User: The target is a response regulator from Cyanophyceae.

Target sequence: MSFSAAFPLQTSQVSSIRILLVEDDPTSRLLLHDYLSHLGYVVCSILSGDNFFPTLNQFCPHLVLLDLKLPKVDGYTLLRDLRQNSAWQHIPVVVVSAYAFKADQQRAFDLGASHYLVKPIDLNVLHQVIAEHLFYTLV

Starting nanobody, numbered sequentially: EVQLVESGGGVVQPGGSLRLSCVASRITISDLPMAWYRQTPGNQRDWLATIKDEARIKYADSVKGRFTVSRDNAKNTVYLQMNSLRPEDTALYYCRDFRNNYWGQGTLVTVSS

Modelled complex:
Amino acid sequence: MSFSAAFPLQTSQVSSIRILLVEDDPTSRLLLHDYLSHLGYVVCSILSGDNFFPTLNQFCPHLVLLDLKLPKVDGYTLLRDLRQNSAWQHIPVVVVSAYAFKADQQRAFDLGASHYLVKPIDLNVLHQVIAEHLFYTLV
Amino acid sequence: EVQLVESGGGVVQPGGSLRLSCVASRITISDLPMAWYRQTPGNQRDWLATIKDEARIKYADSVKGRFTVSRDNAKNTVYLQMNSLRPEDTALYYCRDFRNNYWGQGTLVTVSS
């Protein structure tokens, strides 16, 4: 699948873009799901890590938004496991976390995070980060 | 193993200039989209500029007109020329390979009198 040479992505180009949102907090999950859907993305959201890999296989997302604090399976483990799997290792993963210290961010990058956003999320920044990662990873 | 190594950081006065270099090893970057980011303590890494090829270069509004990204394929290196530096440009600067998701370790730039 290829995008137009136009830079950055246009609103019409996002209608086929699939985003997987992994967030256990119901308020945040609803807000982010609704925001991204309003922008035209196709959004699937899950609240726990135990459905993560089956959902990847079924939904085939172009990008993952991953909260590191999840019930049952920690997000660092999911990130590591995703990066070790040849079928999914190229999917951009944008980590979303309340932890702002450099060491926390560096740990996520060492495990293969594409980017790291510190809560509370600026929605305009989120949109920009998603667009930048989709433009460069889908060519 | 693939490495991106930033250099050229240092201390400079406001209004000054620096050129940062990002040298890649064990990967050829001539066809890769490469980017520069910066980070201040307690914040996420902020995007500054991306070079996909000579015709496709994009800059963040905060640095447009002051910073220039370029590439030297013979040296497997990406550069960030920073002019008219301001104290708010003080940060750790990172190079990134977007396609393969590699980051450098960063080079520190301090703009202070």

All structures and effects here come from comparing computed predictions, not from measurement. What does T50M in CDR2 do?

Reply: It is predicted to be deleterious. The binder's Thr50 rests against the target's Tyr136, whereas the methionine variant has no reliable pose. The longer side chain may not fit there.

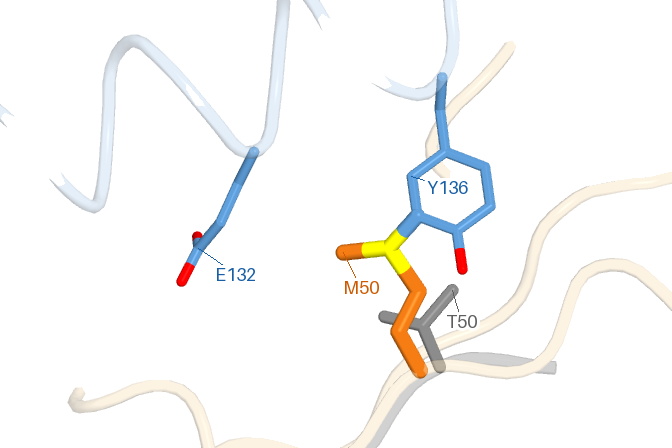
T50M near target Glu132 and Tyr136, with the old side chain gray, the new one orange and target residues blue. Throughout, dashed lines are the polar contacts of just the one model drawn; the text goes by what most predictions agree on, which may be fewer bonds.

User: What about P33V/K58L/F98Y, one substitution in each CDR?

Reply: This variant ranks worse. Originally, Pro33 touches target Tyr136, Lys58 grazes target Phe7 and Pro8, and Phe98 lies against target His133 and Tyr136. The variant cannot be placed confidently, and no single substitution can be blamed.

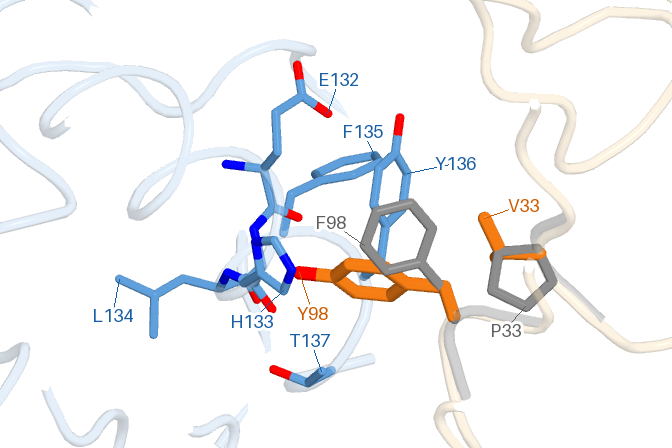
F98Y and P33V laid onto the earlier design's pose, near target Glu132, His133 and Tyr136.

User: And K52Y/F98M?

Reply: The pair is computed to be unfavorable, so the starting design remains the incumbent. Lys52 in CDR2 only brushes target Phe135 and Val139. Removing the Phe98 ring from target His133 and Tyr136 may matter more, but no dependable pose confirms this.

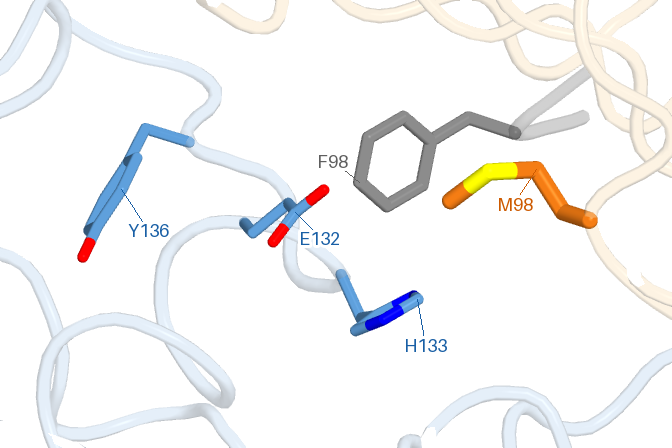
F98M beside target Glu132, His133 and Tyr136.

User: How does N101H in CDR3 fare?

Reply: It ranks better and becomes the incumbent. Asn101 hydrogen-bonds to the target backbone at Gly112 and Ala113. His101 instead nestles among target Arg83, His90, Pro92 and Ser114, hydrogen-bonding to Ser114 and the His90 backbone. Its ring probably suits this site by combining a packing surface with polar nitrogens.

Elsewhere, Lys58 gains contact with target Phe135, while Arg99 and Trp103 gain hydrogen bonds to target His90 and Ser114, respectively. Asn43 loses its backbone bond to target Gln105, and Arg96 its packing against target His133.

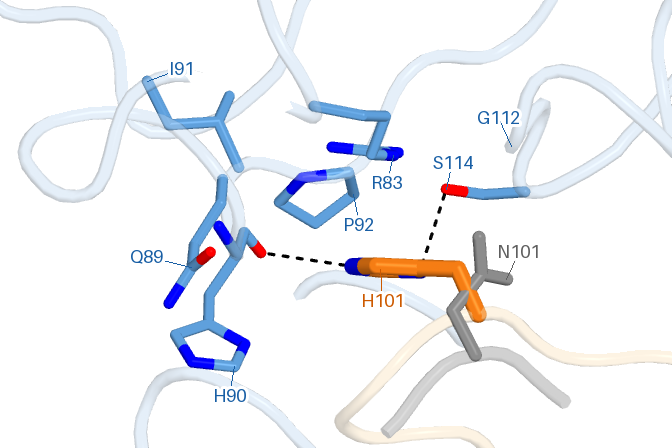
N101H among target Arg83, His90, Pro92, Gly112 and Ser114.

User: What does F98W do on that background?

Reply: It is predicted to be strongly deleterious. Phe98 fits against target His133 and Tyr136, but tryptophan leaves the pose uncertain. Its double ring may be too bulky for this helical surface.

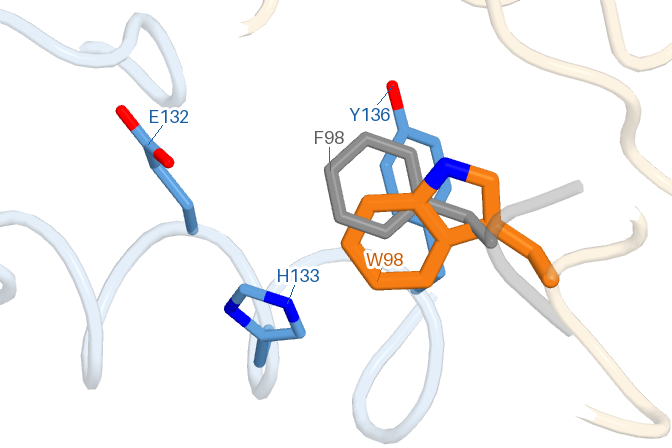
F98W with target Glu132, His133 and Tyr136.

User: And R99A, next along CDR3?

Reply: That ranks far worse. Arg99 hydrogen-bonds through its backbone to target His90, and the alanine variant has no trustworthy pose. Alanine has the same backbone, so this contact alone does not explain the result.

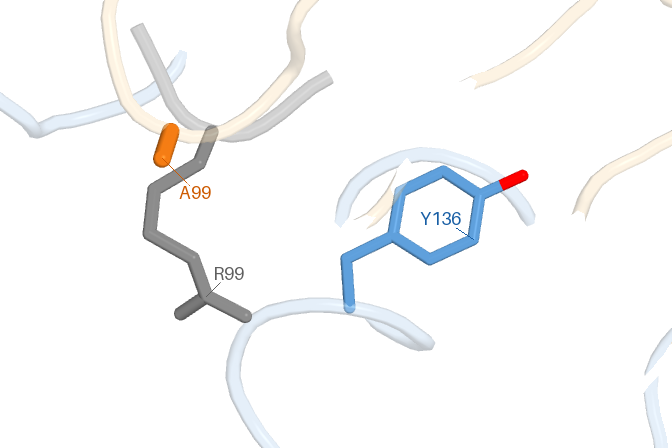
R99A with target Tyr136.

User: What happens with F98L?

Reply: Leucine is computed to be highly unfavorable, with no reliable placement. It is hydrophobic like Phe98, which suggests that target His133 and Tyr136 prefer a flat ring to a branched chain.

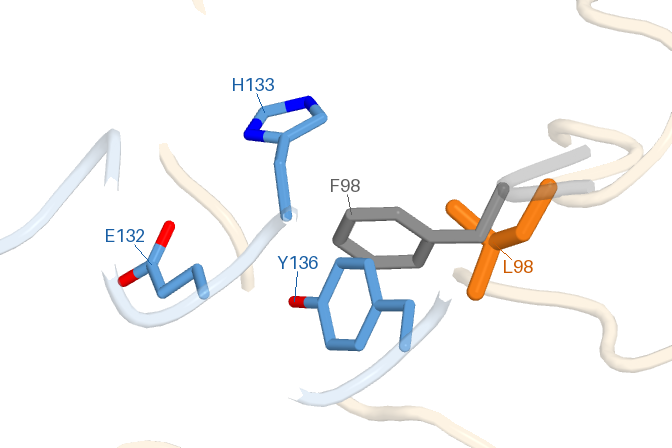
F98L near target Glu132, His133 and Tyr136.

User: How about T50A/R96K, in CDR2 and CDR3?

Reply: This variant ranks far better, and both substitutions join His101 in the incumbent. Ala50 touches target Tyr136 as threonine does. Lys96 keeps arginine's contacts, packing against target Ser114 and hydrogen-bonding to its backbone and to target His133. Framework Gln44 gains contact with target His115. Smaller side chains may let the surfaces settle together, though such similar contacts hardly explain so large a gain.

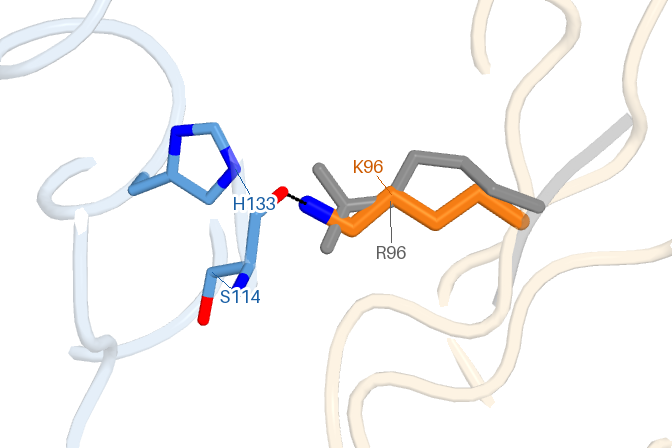
R96K beside target Ser114 and His133.

User: What is the effect of K96Q/N100Y?

Reply: It is predicted to be strongly deleterious. Gln96 keeps the bond to the target's Ser114 backbone, but loses the packing there and the bond to target His133. Tyr100 replaces Asn100's hydrogen bond to target His90 with packing. Lys58 gains contact with target Tyr136, while Gln44 and His101 stop packing against target His115 and Ser114, respectively. Either lost hydrogen bond could contribute.

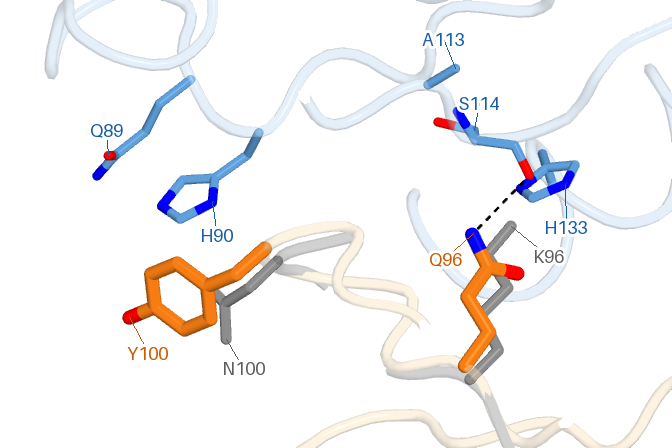
K96Q/N100Y near target His90, Ser114 and His133.

User: And K96R alone?

Reply: Restoring arginine ranks far worse. It makes the same contacts with target Ser114 and His133, yet Gln44 again loses its packing with target His115, and His101 with target Ser114. This isolates a preference for lysine when Ala50 is present. Both residues are positive, so arginine's larger head may be disturbing its neighbors.

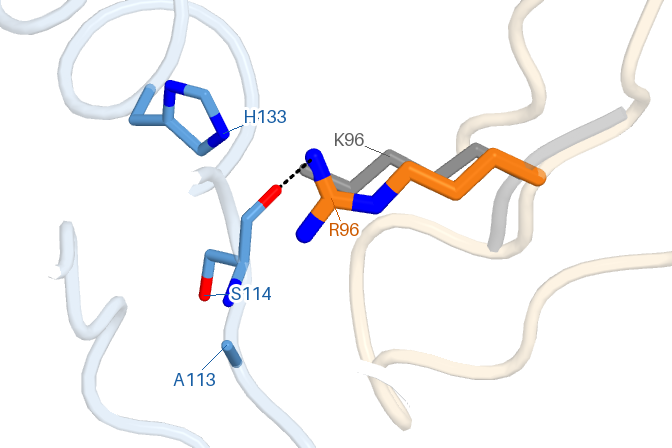
K96R with target Ala113, Ser114 and His133.

User: What does R99F do?

Reply: The substitution is computed to be very unfavorable. Phe99 retains Arg99's backbone bond and packing with target His90, but Lys96 loses its hydrogen bonds to target Ser114 and His133. Arginine may therefore help through CDR3's shape or charge.

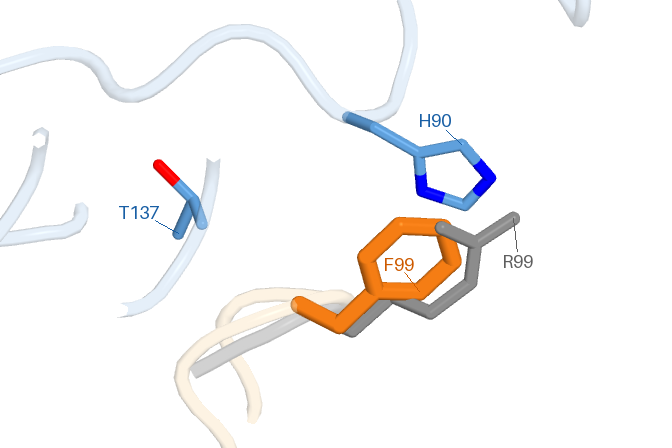
R99F near target His90 and Thr137.

User: How does K96D/F98V/H101Y compare?

Reply: It ranks far worse and yields no credible pose. It reverses the charge facing target Ser114 and His133, removes the ring against target Tyr136, and enlarges the one beside target His90. Any of these could be responsible.

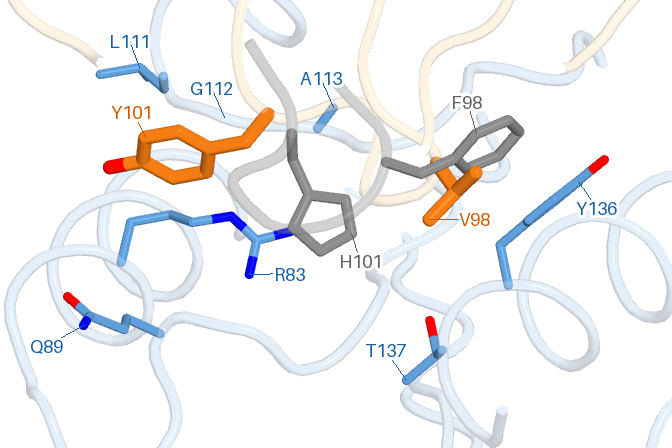
H101Y and F98V laid onto the earlier design's pose, near target Arg83, Gly112 and Tyr136.

User: What about P33S/R56Q/Y59R, in CDR1 and CDR2?

Reply: The combination is predicted to be beneficial, and all three are carried forward. Ser33 touches target Tyr136 as proline does. Position 56 has no stable contact before or after, and Arg59 gives up Tyr59's faint touch on target Ala6. Lys96 now packs against target His133 rather than Ser114 and loses its His133 hydrogen bond. These shifts neither explain the gain nor single out a substitution.

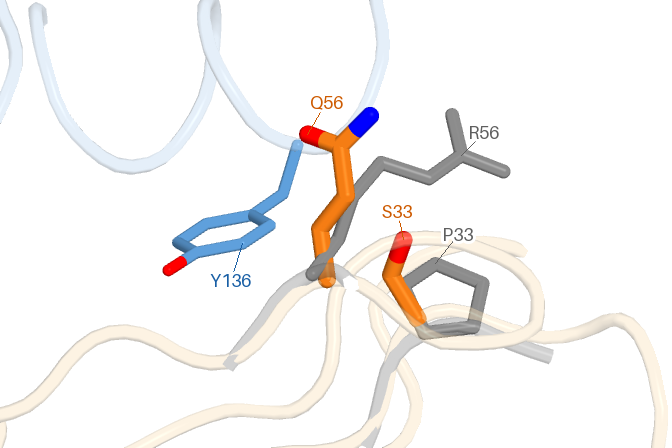
P33S and R56Q with target Tyr136.

User: And R99E?

Reply: Glutamate is computed to be strongly unfavorable. Arg99 lies against target His90 and bonds to it through the backbone, while the variant has no dependable pose. Alanine, phenylalanine and glutamate all remove a long, positive side chain, which is plausibly what matters.

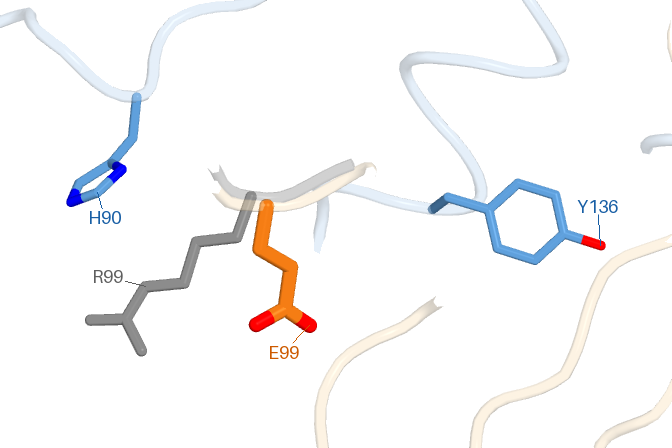
R99E laid onto the earlier design's pose, with target His90 and Tyr136.

User: What comes of K52G/K96L/H101N?

Reply: This variant ranks far worse and cannot be placed reliably. In the incumbent, Lys52 rests on target Phe135 and Tyr136, Lys96 bonds to the target's Ser114 backbone, and His101 sits by target His90 and Pro92. Glycine has no side chain, leucine's cannot hydrogen-bond, and asparagine lacks the ring, so several losses may add up.

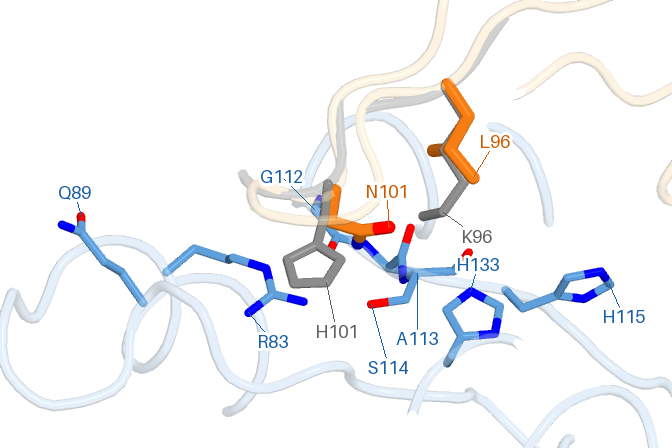
H101N and K96L laid onto the earlier design's pose, near target Arg83, Ser114 and His133.

User: How does F98Y fare alone?

Reply: It ranks better and becomes the incumbent. Tyr98 preserves the packing against target His133 and Tyr136, and adds packing and a hydrogen bond with target Glu132, probably from hydroxyl to carboxylate. In the framework, Asn43, Gln44 and Arg45 gain hydrogen bonds to target Gln105, Val118 and Gln106, respectively. Tyr37 loses packing with target Glu132, and Gln44 with target His115 and Val125. The earlier result for P33V/K58L/F98Y may thus reflect its other substitutions or its different background.

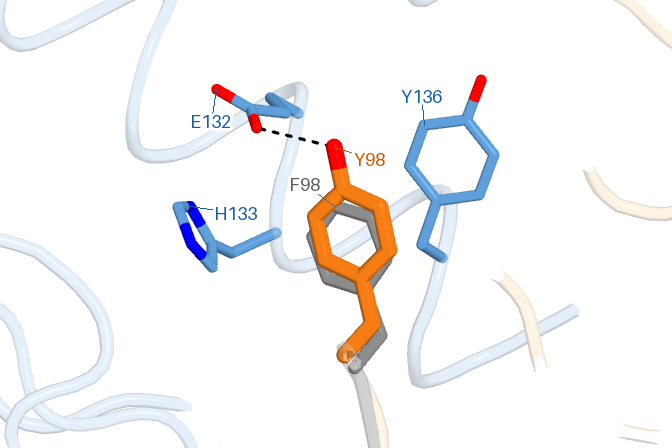
F98Y beside target Glu132, His133 and Tyr136.

User: Which design is best overall?

Reply: The incumbent, carrying P33S/T50A/R56Q/Y59R/R96K/F98Y/N101H. It ranks far better than the start, and its interface is confidently predicted.

Final sequence: EVQLVESGGGVVQPGGSLRLSCVASRITISDLSMAWYRQTPGNQRDWLAAIKDEAQIKRADSVKGRFTVSRDNAKNTVYLQMNSLRPEDTALYYCKDYRNHYWGQGTLVTVSS

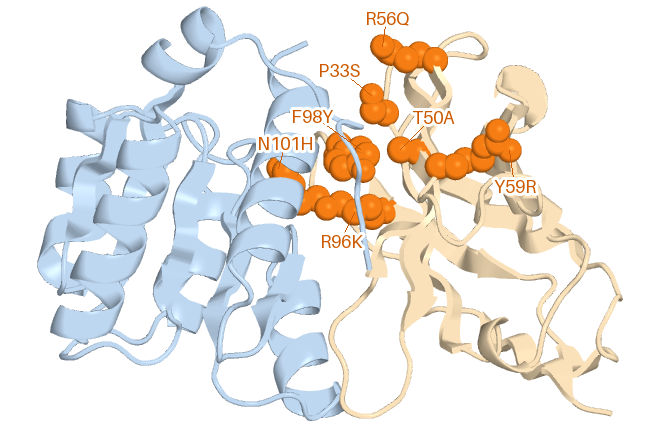
The whole final complex, with the target pale blue, the binder pale orange and side chains that differ from the start as orange spheres.

User: What does this target want from a binder?

Reply: The predictions favor a CDR3 that combines hydrogen bonding with closely matched size. That means lysine at 96, which in the final design bonds to target Ser114 and His133; tyrosine at 98, against target Glu132, His133 and Tyr136; and histidine at 101, between the target loops bearing His90 and Ser114. Arg99 and Asn100 also engage target His90.

Small side chains at 33 and 50 suit target Tyr136, though neither substitution is tested alone. Lys58 meets target Ala6, Phe7 and Phe135. The unchanged framework residues Tyr37, Gln39, Asn43, Gln44, Arg45, Trp47 and Trp103 supply further polar and aromatic contacts.

The predictions disfavor methionine at 50, arginine at 96, tryptophan or leucine at 98, and every tested replacement of Arg99. Other substitutions that appear only in poorly ranked combinations deserve caution but cannot be judged individually.